Recognition of a DUF2236 domain-containing protein by a helical minibinder

The target is a DUF2236 domain-containing protein from Actinomycetota, or possibly one domain of it, and the starting design is a 73-residue minibinder.

Target: MALSAQTTTNATLAIYPWVDPIFDSSGFPARSDYVEEFWLGILGPTATWLLRRLASGFDHYPEGFELDLVETAQALGTTYRPGHESPFTRAIERLSIFGLAQKYADGLAVRTHVPLVPDRYLPRLPRHLRDAHAGYEI

Starting design: SLKEDFEELMKEMRKEVREFANPNDSEDKIESYIDSFEFYVKVILKKHNVEDVEEIRNEFLEDILDLIFPLIQ

Folding the sequences together gives this model.
């Protein structure tokens, strides 16, 4: 006899690679030092490390995977509860806001390579990093 | 050719905006489509060894702005 599923349900999110030939060939890998050095100050630590973990997931599941939201939030040092705002849910929103993920009705498409930090965000970085970033401009 | 790469860019951007853009998105989210366009432009121009030519870019920028302008209001 199947118990009514309403009593326990793990929160999951379908994760798909966002395939883009230009980003994939010319962008920076999500797990690269570039992301940690320059995108971290834009995205914040939770979103940055979420992105890098999602990209790591594609190593084993190239076509996508189901993400356990409670377990992933705990691994990032935060919590997840369905229907509640948290640093974790804000991190997912930040990936979307900065164009590194797109929300589907039942999932999230995630870039495996990020672009150059947009020019409009570079002023948020300290002068030292803005100067260093000039060497990456194409 | 440079023109063909820009036309393909516009095709993909139209598809993305049509599928995902929402008038209720935050200003930063809506502007992220412009950010993507700027990165595509940098890559396409680098691929063809061309300096950033404002005249070429402006033809396609107007199309991008027309796609997202209703969302910015």
């Amino acid at each position: 006899m199947a118990l009514s599923a309403q009593t326990t349900t793990n929160a999951t999110l379908a994760i798909y690679p966002w395939v883009d030939p230009i980003f994939d060939s010319s962008g920076f890998p999500a797990r690269s030092d570039y992301v940690e050095e320059f995108w971290l100050g834009i995205l914040g630590p939770t979103a940055t490390w979420l992105l890098r973990r999602l990209a790591s997931g594609f190593d084993h599941y190239p076509e996508g995977f189901e993400l356990d939201l409670v377990e992933t939030a705990q691994a990032l040092g935060t919590t997840y509860r369905p229907g509640h705002e948290s640093p974790f849910t804000r991190a997912i929103e930040r990936l979307s806001i900065f164009g590194l993920a797109q929300k589907y009705a039942d999932g999230l498409a995630v870039r495996t390579h990020v672009p150059l930090v947009p020019d409009r965000y570079l002023p948020r970085l300290p002068r030292h990093l803005r100067d260093a970033h000039a060497g990456y401009e194409i | 050719s440079l023109k063909e790469d820009f036309e393909e860019l516009m095709k993909e951007m139209r598809k993305e905006v049509r599928e995902f853009a929402n008038p209720n998105d935050s200003e930063d989210k809506i502007e992220s489509y412009i950010d993507s366009f700027e990165f595509y432009v940098k890559v396409i121009l680098k691929k063809h060894n061309v300096e950033d030519v404002e005249e070429i870019r402006n033809e396609f920028l107007e199309d991008i702005l027309d796609l997202i302008f209703p969302l910015i209001q």

All structures and outcomes here are computed predictions, not laboratory measurements.

The binder lies against the target mainly through its second helix. Its Phe39, Tyr40 and Val43 cover a largely nonpolar patch around target Ile22, Phe23 and Pro115. Binder Asp28, Glu31 and Asp35 pair with target Arg120, and binder Lys42 with target Asp119 and Glu137. Binder Lys29 hydrogen-bonds to target Ser96 and Gln102, while the first helix contributes Phe20. Each mutant is made from, and compared with, the best design so far, called the incumbent. Replacements are always in the binder.

Mutant 1 combines Phe20Ser, Lys29His and Phe39Met. Phe20 rests on target Gln102 and Tyr104, Lys29 bonds nearby, and Phe39 fills the nonpolar patch. The modelled interface deteriorates sharply, and no reliable pose remains. Losing aromatic packing and hydrogen bonds together is a plausible cause.

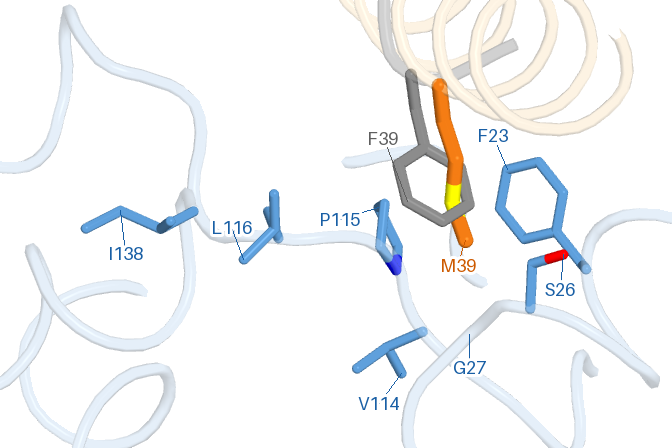
Phe39Met, with the old side chain gray, the new one orange, and target residues including Phe23, Pro115 and Leu116 blue. Dashes in these pictures mark polar contacts in a single prediction; the text follows the consensus of the predictions, so the two can differ.

Mutant 2 carries Glu16Phe, Phe20Asn and Ser36Gln. Phe20 lies on target Gln102 and Tyr104, whereas Glu16 only grazes target Trp18 and Gln102, and Ser36 target Phe23 and Arg111. The modelled interface improves, and this becomes the incumbent. Gln36 lies against target Phe23 and hydrogen-bonds to Arg111, while binder Phe16 and Asn20 find no steady partner. Glutamine's longer reach may explain the gain, though its effect is not isolated.

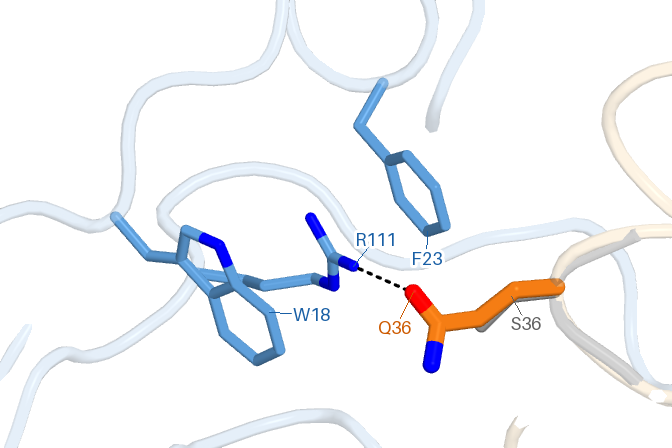
Ser36Gln beside target Trp18, Phe23 and Arg111.

Mutant 3 introduces Asp28Ser, Ser32Ile and Tyr40Phe. Asp28 now touches target Ile97, Ser32 skims target Ile97, Gly99 and Arg120, and Tyr40 hydrogen-bonds to target Asp20. It scores far below the incumbent and cannot be placed with confidence. Phenylalanine lacks the bonding hydroxyl and isoleucine may crowd the surface, so either could contribute.

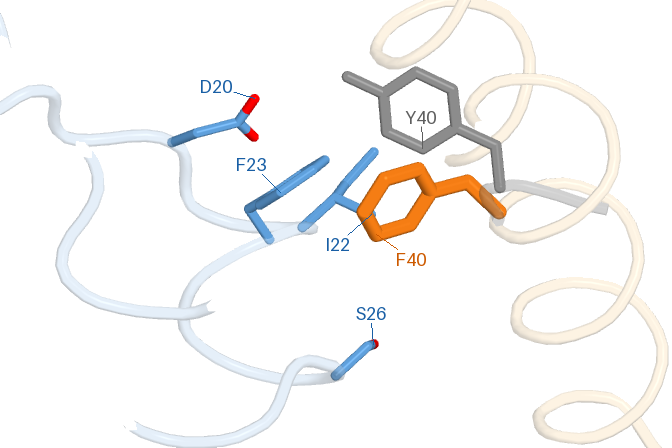
Tyr40Phe with target Asp20, Ile22, Phe23 and Ser26.

Mutant 4 has Glu31Met, Asp35Glu and Val43Gln. Both original acids pair with target Arg120, and Val43 sits on target Ile22 and Ser26. The combination is computed to be highly unfavorable, with no dependable pose. A longer acid may misalign the salt bridge, and glutamine may suit the nonpolar contact poorly.

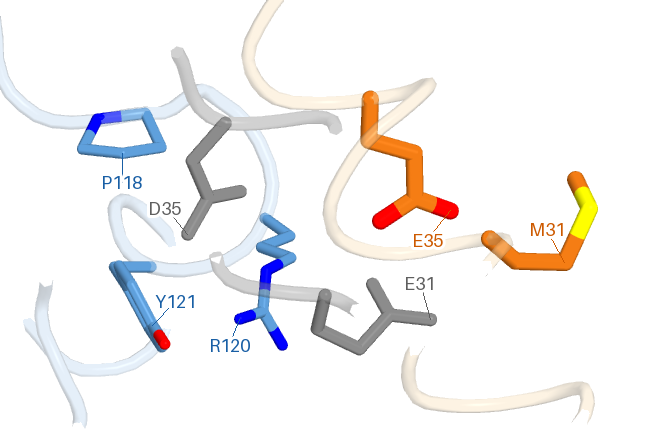
Asp35Glu and Glu31Met, laid onto the earlier pose, near target Pro118, Arg120 and Tyr121.

Mutant 5 brings together Ser32Tyr, Phe39Met and Tyr40Leu. Ser32 lies close to target Gly99, and both aromatic residues press on target Phe23. This is a much poorer predicted binder, and its placement is uncertain. Flexible aliphatic chains may substitute badly for the rings, or tyrosine may be too large at position 32.

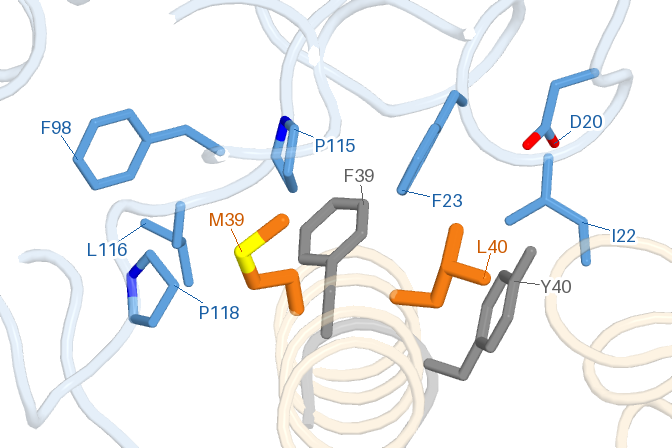
Phe39Met and Tyr40Leu among target Asp20, Ile22, Phe23 and Pro115.

Mutant 6 combines Glu31Met, Asn58Asp and Pro70Glu. Glu31 pairs with target Arg120, while the others, in the third helix, have no steady target contact. It scores about level with the incumbent, which stays. Met31 still lies along target Arg120, suggesting that packing can make up for this salt bridge.

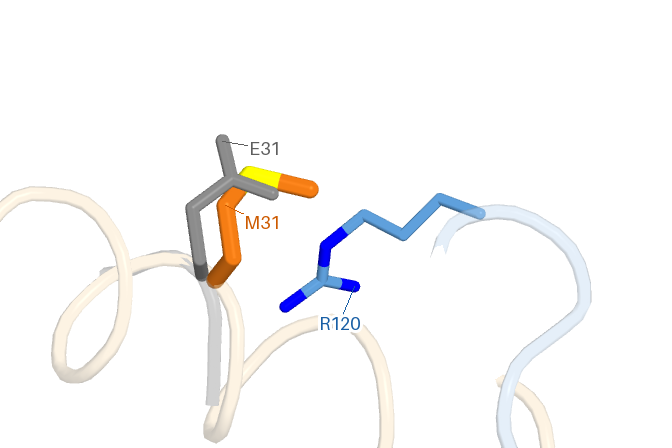
Glu31Met next to target Arg120.

Mutant 7 makes the single replacement Ile30Leu, at a second-helix position with no lasting target contact. It is computed to be favorable and is carried forward. Leucine makes no steady contact either, but the pose shifts: binder Phe16 meets target Trp18, Asn20 meets target Gln102, and Lys29 regains a hydrogen bond to the target Ser96 backbone. Binder Asp28 and Glu38 lose contacts. The benefit is probably indirect, through packing within the binder.

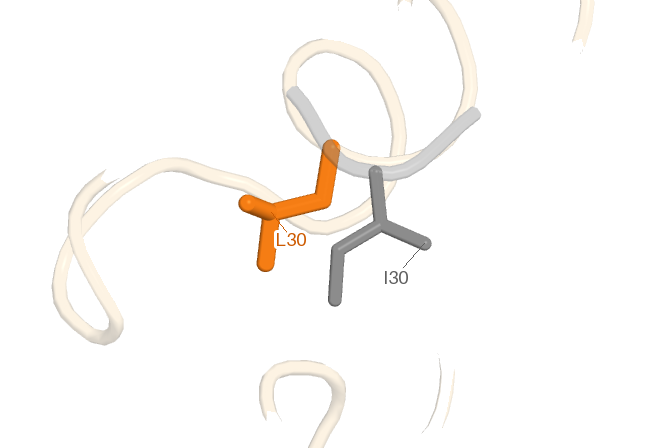
Ile30Leu, with no target residue close enough to draw.

Mutant 8 carries Asn20Ser, Ser32His and Tyr33Asn. Asn20 and, more faintly, Tyr33 touch target Gln102, while Ser32 skims target Ser96 through Gly99. The modelled interface deteriorates greatly. Ser20 and Asn33 lose touch with the target, His32 only brushes it, and binder Lys29 loses its hydrogen bonds. The shorter side chains may leave this edge unsupported.

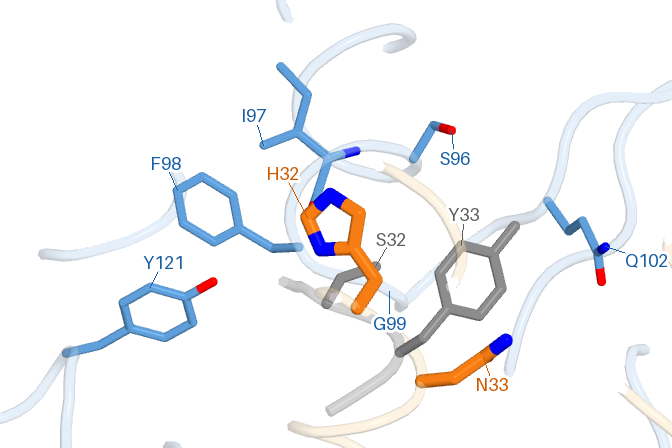
Ser32His and Tyr33Asn near target Ser96, Ile97, Phe98, Gly99 and Gln102.

Mutant 9 is Lys46Leu, at a second-helix residue resting on target Ile138. The replacement is expected to hurt. Leucine keeps that contact, but binder Lys42 and Arg57 lose salt bridges to target Asp119. Positive charge here may help hold the binder near this acidic region.

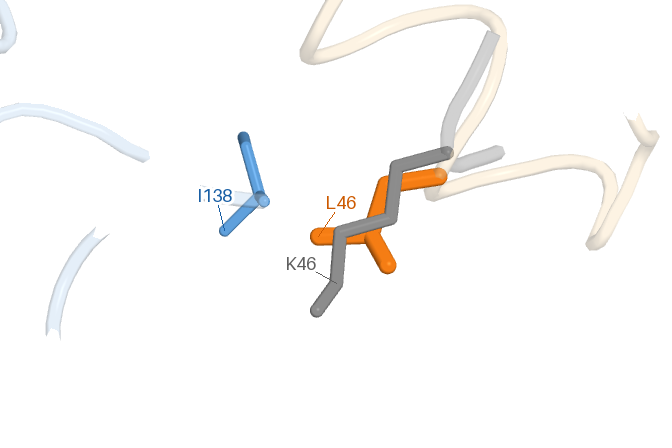
Lys46Leu beside target Ile138.

Mutant 10 introduces Phe6Leu, Asp28Glu and Tyr40Lys. Phe6 has no steady target contact, Asp28 grazes target Ile97, Arg120 and Tyr121, and Tyr40 bonds to target Asp20. Predicted binding is essentially unchanged, so the incumbent stays. Glu28 reaches target Arg124, and Lys40 pairs with target Asp20 while covering Ile22 and Phe23. Lost salt bridges to target Asp119 may offset these gains.

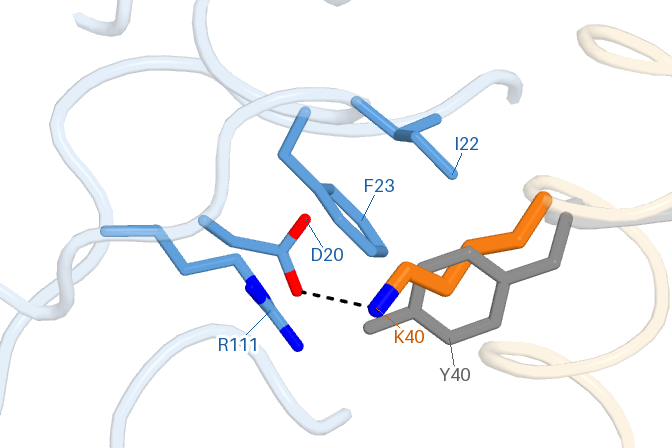
Tyr40Lys with target Asp20, Ile22, Phe23 and Arg111.

Mutant 11 is Tyr40Val alone, replacing the ring that spans target Asp20, Ile22 and Phe23. It scores far below the incumbent. Valine keeps the nonpolar contacts but no longer engages target Asp20. The position seems to need length and a polar tip, which tyrosine and lysine both offer.

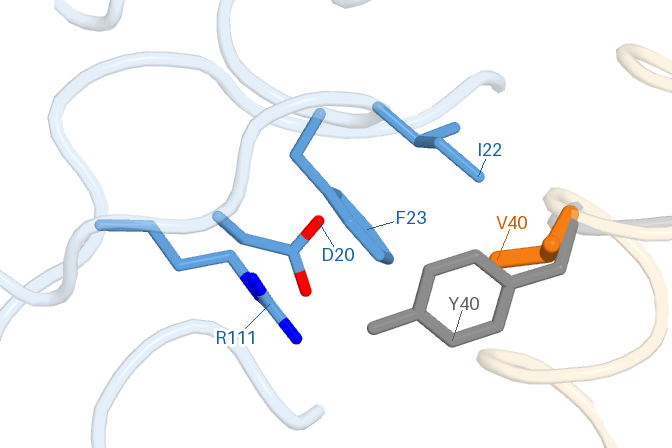
Tyr40Val with target Asp20, Ile22, Phe23 and Arg111.

Mutant 12, Glu31Lys, reverses the charge of a partner of target Arg120. It is a poorer predicted binder. Lysine stays against the arginine without a salt bridge. Since neutral methionine appears tolerated, repulsion is a likelier cause than the missing bridge.

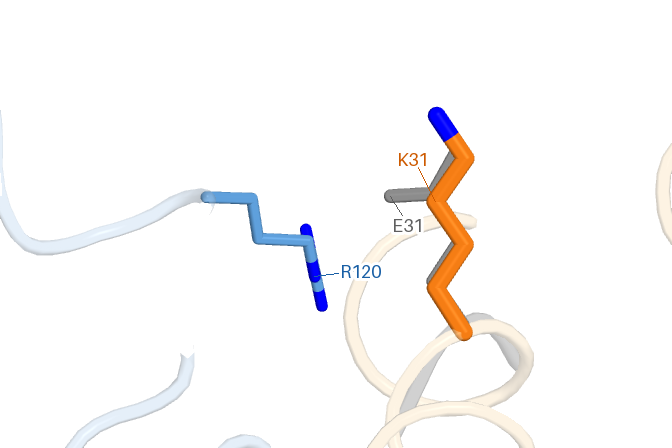
Glu31Lys next to target Arg120.

Mutant 13, Lys46Glu, reverses the charge of the residue on target Ile138. It is computed to be strongly unfavorable, leaving no trustworthy pose. Repulsion from target Asp119 and Glu137 would explain why an acid costs more than leucine does.

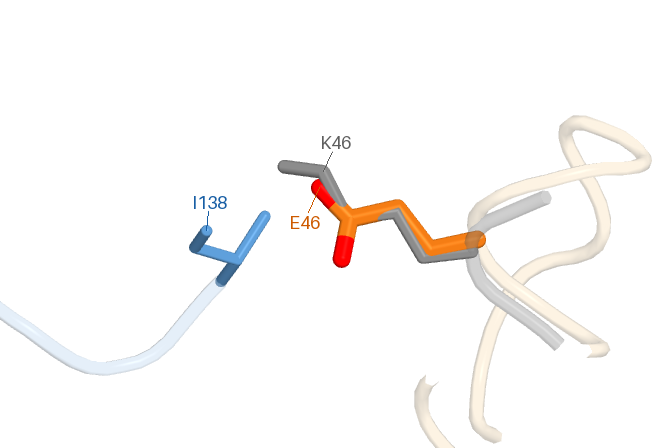
Lys46Glu beside target Ile138.

Mutant 14 has Phe39Gly, Tyr40Lys and Arg57Gly. The aromatic residues cover the patch around target Phe23, and Arg57 pairs with target Asp119. The modelled interface deteriorates severely. The binder adopts a different pose, with Gly39 out of contact and Lys40 moved to target Ser96 and Gln102. As Lys40 is tolerated in mutant 10, loss of the Phe39 anchor is the leading suspect, though Arg57Gly may contribute.

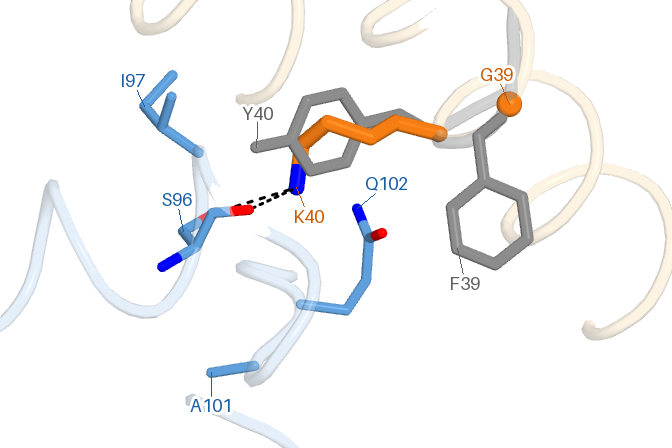
Tyr40Lys and Phe39Gly, with the old binder laid onto the new pose, near target Ser96, Ile97, Ala101 and Gln102.

Mutant 15 combines Glu31Asp, Tyr33Asn and Asp35Asn. The original acids pair with target Arg120, and Tyr33 brushes target Gln102. These replacements are expected to hurt badly. Asp31 and Asn35 keep hydrogen bonds to target Arg120 but no salt bridges, and binder Glu38 pairs with it instead. Binder Phe16 and Asn20 lose their packing, so rearrangement around the arginine may unseat the first helix.

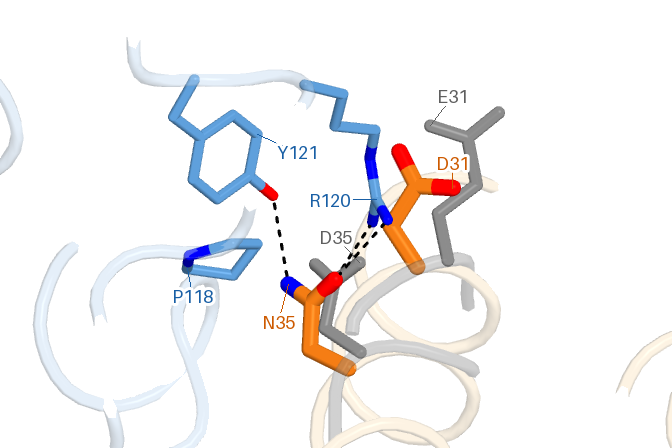
Asp35Asn and Glu31Asp near target Pro118, Arg120 and Tyr121.

Mutant 16 carries Phe16Leu, Tyr33Leu and Lys46Arg. Phe16 lies on target Trp18, Tyr33 grazes target Gln102, and Lys46 rests on target Ile138. It scores far below the incumbent. Leu16 and Arg46 keep their partners, but Leu33 has none, and binder Lys29 loses its hydrogen bonds. Every mutant lacking Tyr33 so far fares badly, hinting at a supporting role that none isolates.

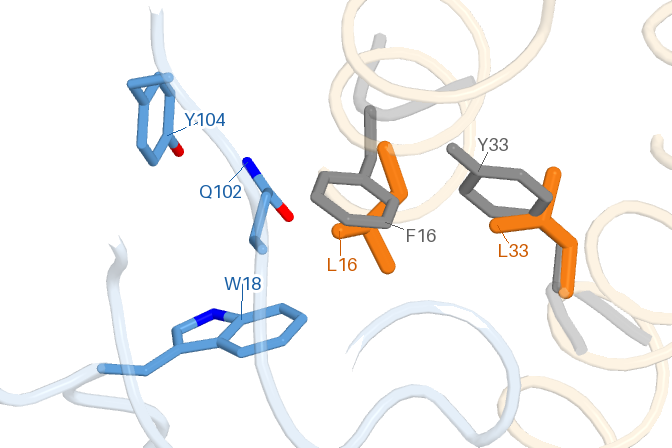
Phe16Leu and Tyr33Leu with target Trp18, Gln102 and Tyr104.

Mutant 17 introduces Phe16Trp, Phe39Arg and Lys42Met. Phe16 touches target Trp18, Phe39 occupies the nonpolar patch, and Lys42 pairs with target Asp119 and Glu137. The result is a far poorer predicted binder without a settled pose. Burying a charge while removing salt bridges is probably costly.

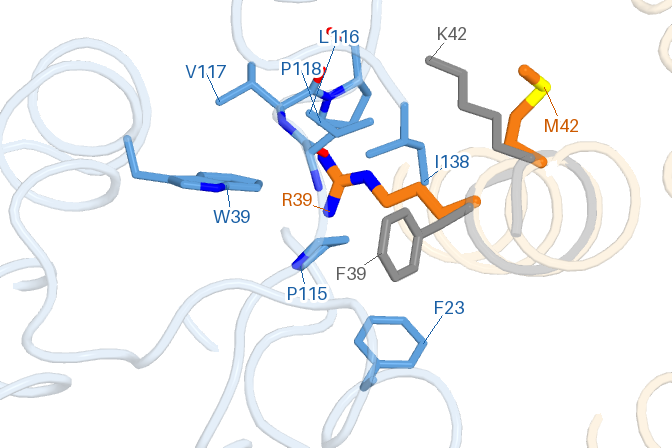
Phe39Arg and Lys42Met, laid onto the earlier pose, among target Phe23, Pro115, Leu116 and Ile138.

Mutant 18 combines Asp28Glu, Glu31Met and Tyr40Lys. Asp28 lightly touches target Ile97, Arg120 and Tyr121, Glu31 pairs with target Arg120, and Tyr40 bonds to target Asp20. The modelled interface improves, and all three are kept. Glu28 forms a salt bridge with target Arg124, Lys40 forms one with target Asp20, and Met31 lies along target Arg120. Unlike in mutant 10, binder Lys42 keeps its bridge to target Asp119. Each replacement has appeared in a neutral mutant, so the benefit may depend on their combination or on omitting their earlier companions.

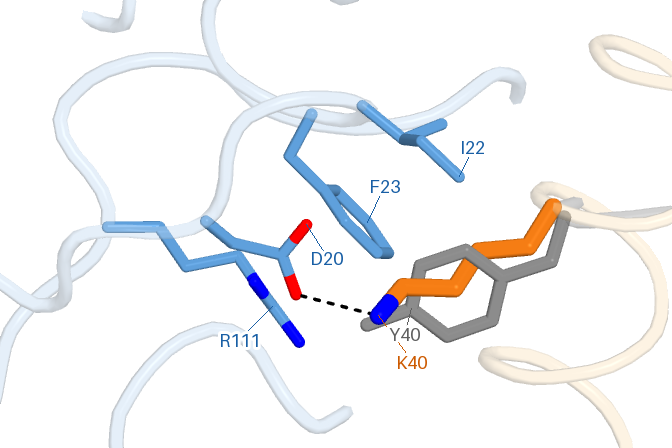
Tyr40Lys beside target Asp20, Ile22, Phe23 and Arg111.

Mutant 19 is His48Asn, at a second-helix position without steady target contact. It scores about the same as the incumbent and is not adopted. Asparagine also finds no partner, which probably explains the indifference.

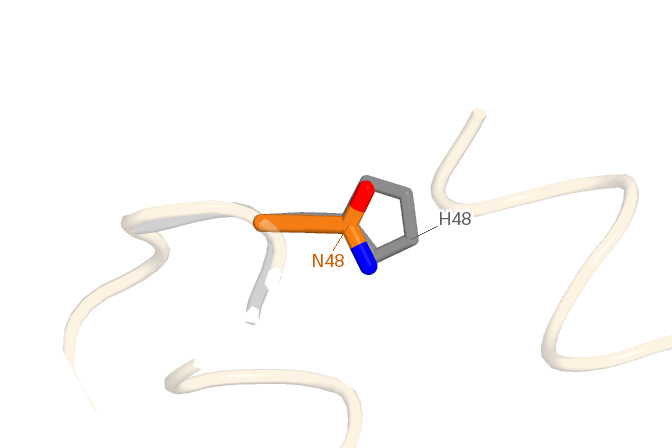
His48Asn, with no target residue close enough to draw.

The best design is mutant 18, a far better predicted binder than the start, with a confidently modelled interface. It carries Glu16Phe, Phe20Asn, Asp28Glu, Ile30Leu, Glu31Met, Ser36Gln and Tyr40Lys.

Final design: SLKEDFEELMKEMRKFVRENANPNDSEEKLMSYIDQFEFKVKVILKKHNVEDVEEIRNEFLEDILDLIFPLIQ

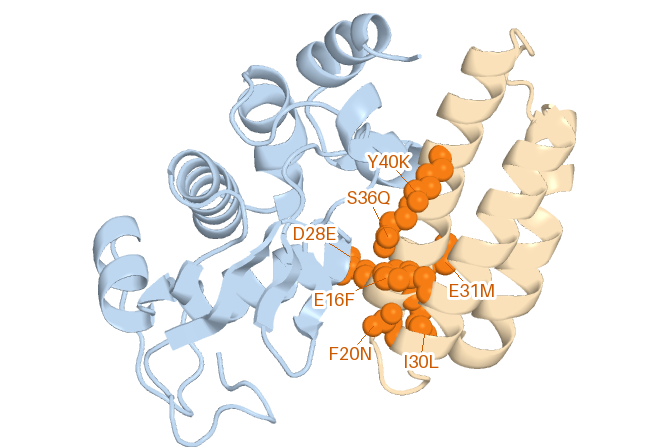
The final complex, with the target pale blue, the binder pale orange, and side chains that differ from the start as orange spheres.

The predictions favor a second helix that presents a nonpolar center bordered by matching charges. At the center, they favor Phe39 against target Phe23, Pro115 and Leu116, with Val43 on target Ile22. Position 40 calls for a long side chain whose polar tip reaches target Asp20, and Gln36 suits target Arg111. Around these, the preferred binder offers Glu28 to target Arg124, Asp35 to target Arg120, and lysines at 42 and 46 to the region of target Asp119, Glu137 and Ile138. Methionine or glutamate serves at 31.

Leu30 is expected to help indirectly, while the case for Phe16, Lys29, a small residue at 32 and Tyr33 rests, as for most positions, on combined replacements. The predictions weigh most clearly against valine at 40, lysine at 31, and removing or reversing the charge at 46, and they disfavor every combination that gives up Phe39.